Side-chain replacements in a nanobody against an actinomycete sigma-70 factor

The target is an RNA polymerase sigma-70 factor from Actinomycetes, possibly a single domain of it: MREARFRALYADTYDDVLRFAQRRVDHSHAEDVVADAFLVAWRRFAEAPHRDDDLRAWLFGVARNCLLNARRGADRRSALAVRLADADPVVDPVPDLRLDLAAAWKRLSPAEQEALALAVFEDLTSAQAARVIGISATAYRLRLLRARRALRRHLEPAALPILDLRENPS

The starting binder is a nanobody: EVQLVESGGGLVQAGGSLRLSCVASGIDVRHSFLAWYRQPPGNERDWVATILRRKTAYADSVKGRFTVSRDNAKNTLYLQMNSLEPEDTATYYCWDNPNNIWGQGTLVTVSS

The two are predicted to dock like this:
Amino acid sequence: MREARFRALYADTYDDVLRFAQRRVDHSHAEDVVADAFLVAWRRFAEAPHRDDDLRAWLFGVARNCLLNARRGADRRSALAVRLADADPVVDPVPDLRLDLAAAWKRLSPAEQEALALAVFEDLTSAQAARVIGISATAYRLRLLRARRALRRHLEPAALPILDLRENPS
Amino acid sequence: EVQLVESGGGLVQAGGSLRLSCVASGIDVRHSFLAWYRQPPGNERDWVATILRRKTAYADSVKGRFTVSRDNAKNTLYLQMNSLEPEDTATYYCWDNPNNIWGQGTLVTVSS
Repeated sequence: MREARFRALYADTYDDVLRFAQRRVDHSHAEDVVADAFLVAWRRFAEAPHRDDDLRAWLFGVARNCLLNARRGADRRSALAVRLADADPVVDPVPDLRLDLAAAWKRLSPAEQEALALAVFEDLTSAQAARVIGISATAYRLRLLRARRALRRHLEPAALPILDLRENPS
Repeated sequence: EVQLVESGGGLVQAGGSLRLSCVASGIDVRHSFLAWYRQPPGNERDWVATILRRKTAYADSVKGRFTVSRDNAKNTLYLQMNSLEPEDTATYYCWDNPNNIWGQGTLVTVSS
């Protein structure tokens, strides 16, 4: 076991899971989601990936499931809307560009928001993000491509370099 | 300095109940990832229950019989053990995940 490996996971990912939850539920519920996610992960740690590179992504999958279970009628295929937080470190330093990005982001569908967030905020590979959502890597890459195009359509030209920094060569 | 001190162990008849306490210092039990483990005689330590904030998790072997809780004012973690079986005989430890600190343990003996 596993206590040392889980302890390292907990220490390394607590803030990431908290920010993941905070983008998807209000602040007052986010800490409960974090607690649920880590307790489910703890109980099911024998099912966790052997590769450390995949542990973080697996934990996001656990956290996503906790969020979906809290919502009536949702299943694993349901998309989770994601909001931009003021404290996100990937957001640009210019206030006007931040407002344009926030407005464009709100025009995305929940599926588009989720696909983009997993790549940008959770920093997952397409294979990892696909596993988190429960779709194929090919379907995820197509969803991500569509999300990037949709966001680009709603942005001023000055904001386009942000999208270029997040664009994946496939 | 983080310290955990267990108490409340003893001899109890099968079917009986017992409540264990773990008094913490150097951490705030309200925010800590805390667990109960047990070590049966001659065996490895086994996970029993975990608490983080308001959420709890239990090993299958104790689910429905054991309840973990805490008293934030006393900075104390509890394990309420009901419907005890001889297989529950063990030394019980509390554990603090972030600091990897264990208590000294408290012995529970369940007789037939």

The site is a helical surface on which the target's F6, Y10, L39 and W42 form a hydrophobic patch, accompanied by acidic E3, E31, D32 and D36 and basic R7 and R43. Binder F33, in CDR1, lies on the patch, while CDR2 reaches E31, D32 and D36, and CDR3 meets E3, R7 and W42. Nanobody numbering is sequential along the chain. All structures and outcomes here are model predictions, untested by experiment. Each round makes replacements in the binder and compares the result with the parent, the best design up to that point.

Round 1 makes A57G in CDR2, and the model puts binding below that of the parent. A57 only grazes target L39, yet the glycine variant cannot be placed with confidence. So small a contact hardly explains this, and added backbone flexibility may contribute.

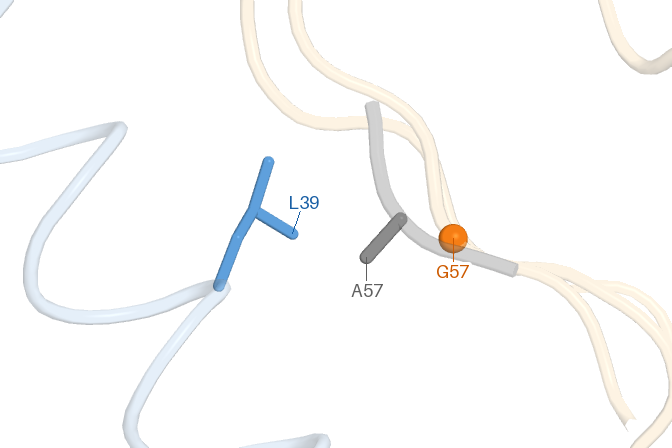
A57G beside target L39, with the old side chain in gray, the new one in orange and target residues in blue. Dashes in these pictures mark polar contacts in a single prediction; the text counts only contacts that most of the models share.

In round 2, the CDR3 variant N100L is predicted to bind far worse. N100 rests against target R7, whereas the leucine variant has no reliable pose. A polar amide may suit this charged neighbor better than a hydrocarbon does.

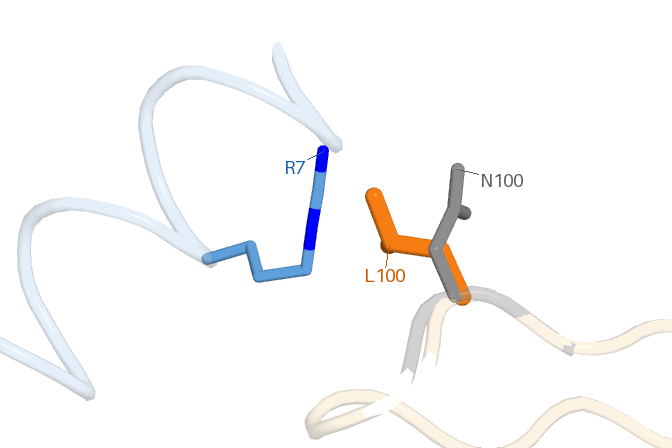
N100L near target R7, with the variant laid onto the parent's pose.

Round 3 tests R53Y in CDR2, which should bind far more avidly and becomes the parent. The arginine formed a salt bridge with target E31. Tyrosine instead hydrogen bonds to target Y14 and lies against Y14, E31, V34 and A35, so a ring with a polar tip appears to be worth more here than a charge pair. Elsewhere, binder L52 gains target F38, P98 gains Y10 and N100 hydrogen bonds to R7, while some contacts with target W42 and R43 disappear.

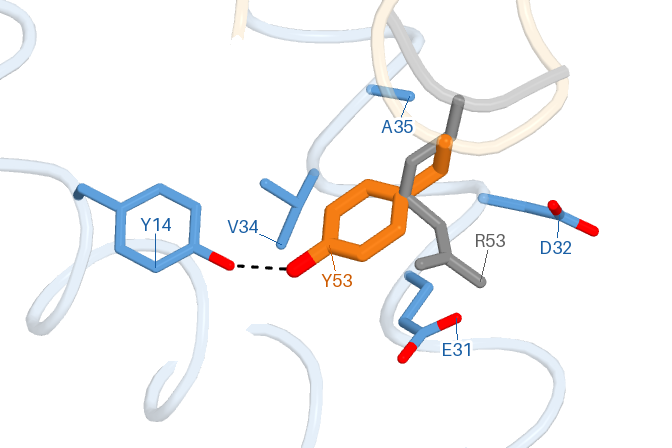
R53Y with target Y14, E31, D32, V34 and A35.

The effect of R54T/K55N in round 4 is to reduce predicted binding. In the parent, these CDR2 residues form salt bridges with target D32 and D36, respectively. T54 scarcely reaches D32, and N55 keeps only target A35. Losing charge complementarity is the likely cost, though it cannot be divided between the replacements.

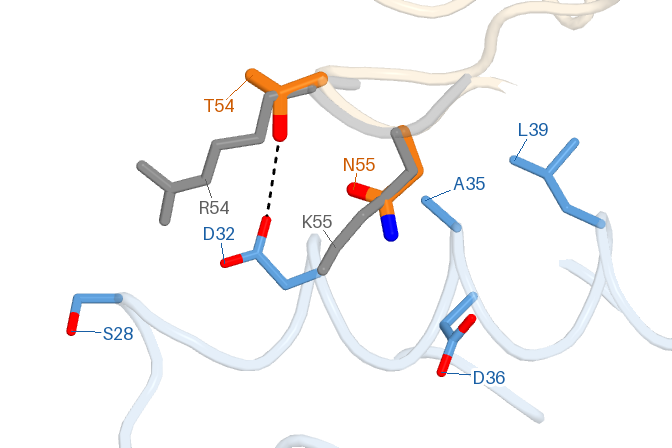
R54T/K55N with target S28, D32, A35, D36 and L39.

Round 5 makes L52I in CDR2, and modelled binding falls steeply. Leucine fits against target A35 and F38, but its isomer yields no dependable pose. Isoleucine branches closer to the backbone, which suggests that shape matters here as well as hydrophobicity.

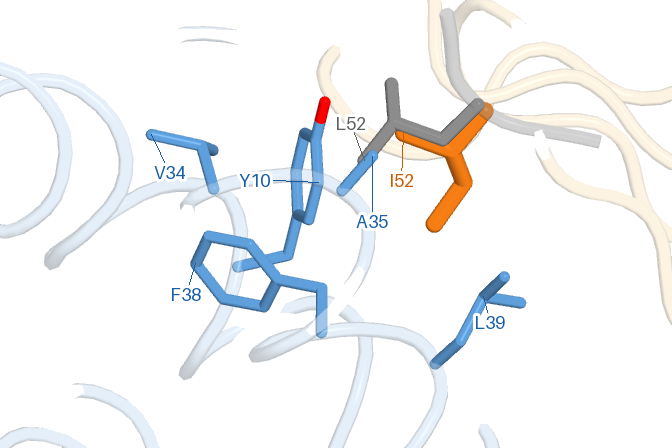
L52I with target Y10, V34, A35, F38 and L39.

In round 6, Y53F/N97Y is predicted to bind far worse. The first replacement removes the hydroxyl that bonds to target Y14, and the second puts a large ring where CDR3 meets target F6 and R7. The model finds no convincing arrangement, and either change could be responsible.

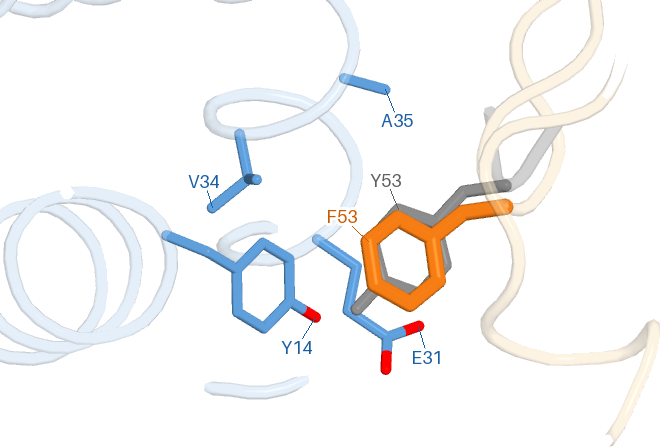
Y53F with target Y14, E31, V34 and A35.

The W95L mutant of round 7 should bind less avidly than the parent. This CDR3 tryptophan lies against target W42, while leucine merely brushes R7. Binder F33 also loses W42, and N97 loses target F6 and R7, so the broad ring may support the surrounding interface.

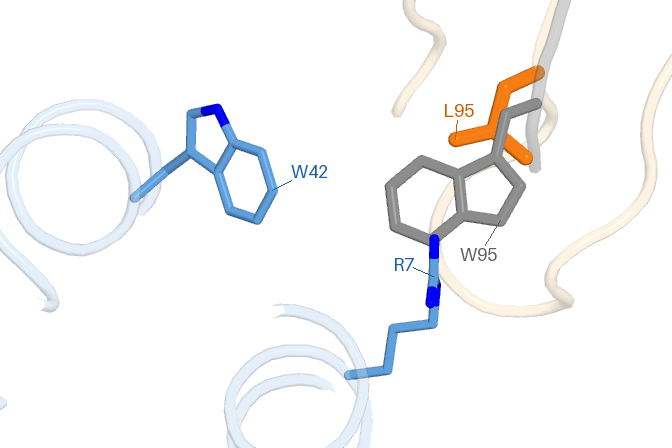
W95L with target R7 and W42.

What Y53N/R54S does in round 8 is lower predicted binding. N53 loses the bond to target Y14 and only skims E31 and A35, while S54 reduces the salt bridge with target D32 to a hydrogen bond. New binder contacts with target L39, W42 and R43 apparently fail to compensate for these changes and for losses at F6, Y10 and F38.

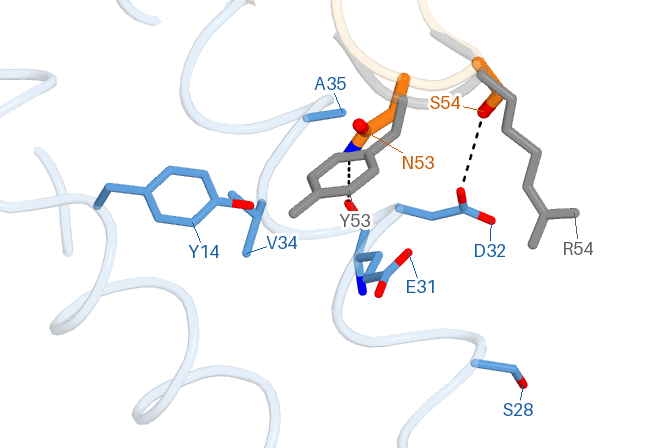
Y53N/R54S with target Y14, S28, E31, D32, V34 and A35.

Round 9 makes N100W, and computed binding drops sharply. Tryptophan spreads over target M1, E3, A4 and R7 but gives up the asparagine's hydrogen bond to R7. Together with N100L, this suggests that a small polar residue serves better here than extra hydrophobic surface.

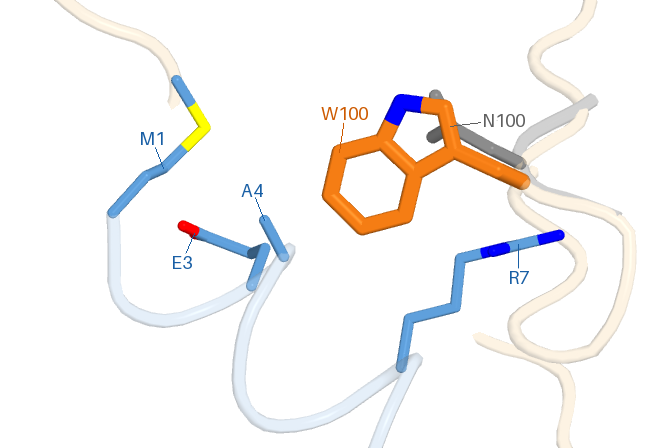
N100W with target M1, E3, A4 and R7.

In round 10, the CDR2 variant T50M/T56V is predicted to bind better and becomes the parent. T50 contacted target L39, and the longer, flexible methionine covers both L39 and W42. Position 56 grazes L39 before and after. Binder F33 exchanges target W42 for F38, A57 settles on L39, and N97 draws away from F6 and R7. Fuller coverage of the hydrophobic patch is a plausible cause, but neither replacement is tested alone.

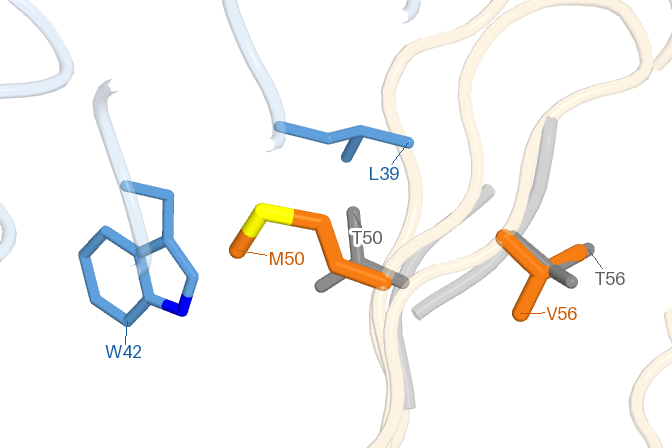
T50M/T56V with target L39 and W42.

Round 11 tests N97L, which should bind more avidly and is carried forward as the parent. The asparagine was only in glancing contact with target F6, R7 and Y10. Leucine packs against all three, and the backbones of binder L97 and P98 both gain hydrogen bonds to R7. A nonpolar side chain beside the two aromatic rings probably seats CDR3 more closely.

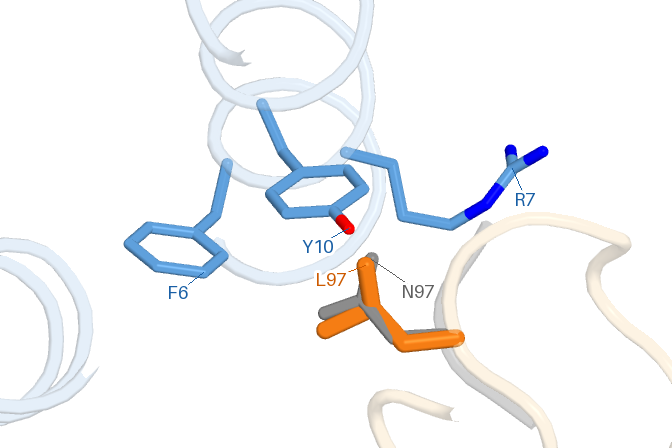
N97L with target F6, R7 and Y10.

The effect of Y53F/L97N in round 12 is to weaken predicted binding. F53 lies against target Y14, E31, V34 and A35 but cannot hydrogen bond to Y14. Restoring N97 loosens the CDR3 packing and removes both backbone bonds to target R7. That reversal could account for the decline by itself, so the value of the Y53 hydroxyl remains uncertain.

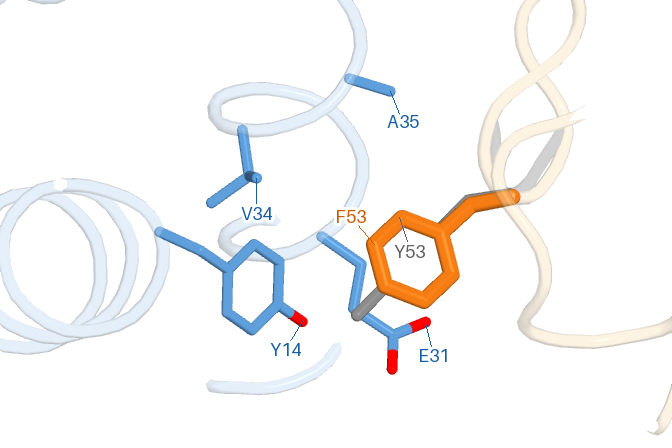
Y53F with target Y14, E31, V34 and A35.

Round 13 makes Y53P/Y58V, and modelled binding moves far downward. Y53 bonded to target Y14, and the backbone of Y58 to target R43, but neither new residue keeps a lasting contact. Binder F33 and L52 also lose target F38. Removing two rings while proline restricts the backbone may reshape CDR2.

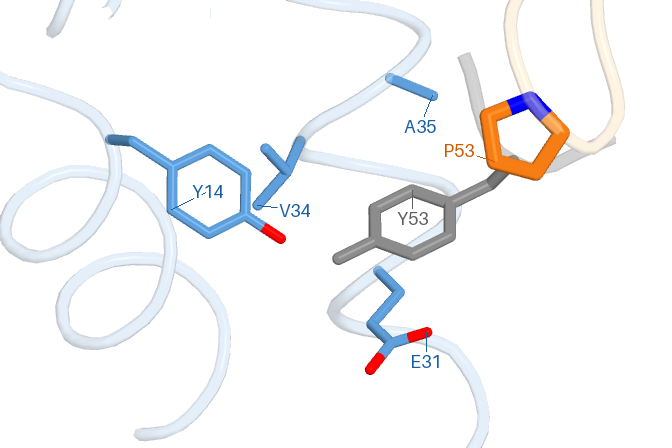
Y53P with target Y14, E31, V34 and A35.

In round 14, A57S/P98K is predicted to bind about equally, and the parent is kept. Serine retains target L39 but loses R43, while lysine retains the backbone bond to target R7 but loses the proline's contact with Y10. Those lost contacts seem dispensable, unless the replacements offset each other.

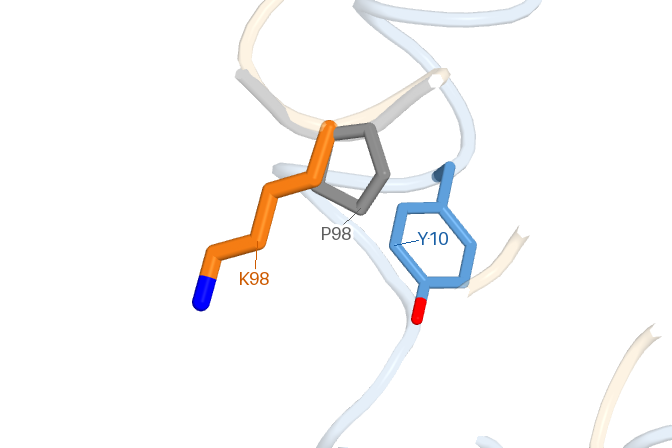
P98K with target Y10.

The N99L mutant of round 15 should bind much as the parent does, and it is not adopted. Both side chains at this CDR3 position make only marginal contact with target R7, which probably explains the indifference.

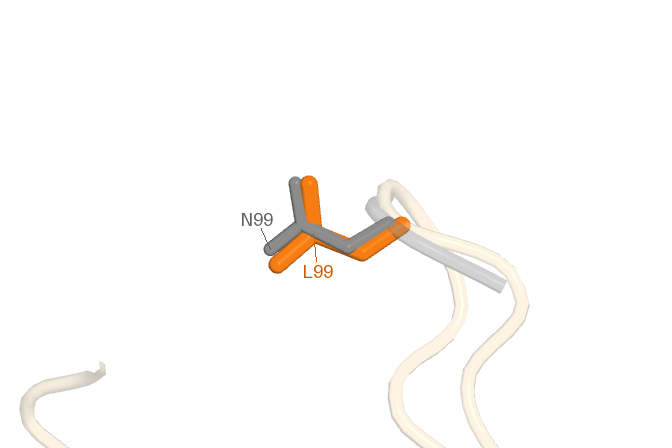
N99L, with no target residue close enough to be drawn.

The best design carries T50M/R53Y/T56V/N97L, has a confidently modelled interface, and is predicted to bind far better than the starting nanobody: EVQLVESGGGLVQAGGSLRLSCVASGIDVRHSFLAWYRQPPGNERDWVAMILYRKVAYADSVKGRFTVSRDNAKNTLYLQMNSLEPEDTATYYCWDLPNNIWGQGTLVTVSS

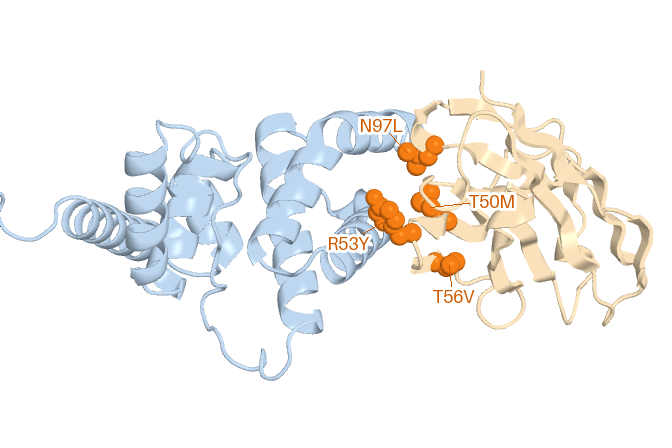
The final complex, with the target in pale blue, the binder in pale orange and side chains that differ from the start as orange spheres.

The predictions favor a binder that covers the target's hydrophobic patch with well-fitted side chains: F33 on F6, Y10, F38 and L39, leucine at 52 on A35 and F38, and leucine at 97 on F6, R7 and Y10. Methionine at 50 covers target L39 and W42, though its support comes only in combination with V56. Tyrosine at 53, reaching target Y14, gives the largest predicted gain. Around this core, the model prefers the basic pair R54 and K55 opposite target D32 and D36, tryptophan at 95, and asparagine at 100 beside target R7. The framework adds Y37 on target E3, W47 on W42 and D60 on R43. Binder position 99 appears tolerant, and 98 may be. The predictions argue against isoleucine at 52, glycine at 57, leucine at 95, large hydrophobic residues at 100, and neutralizing 54 and 55 together. Every combination that replaces Y53 is also disfavored.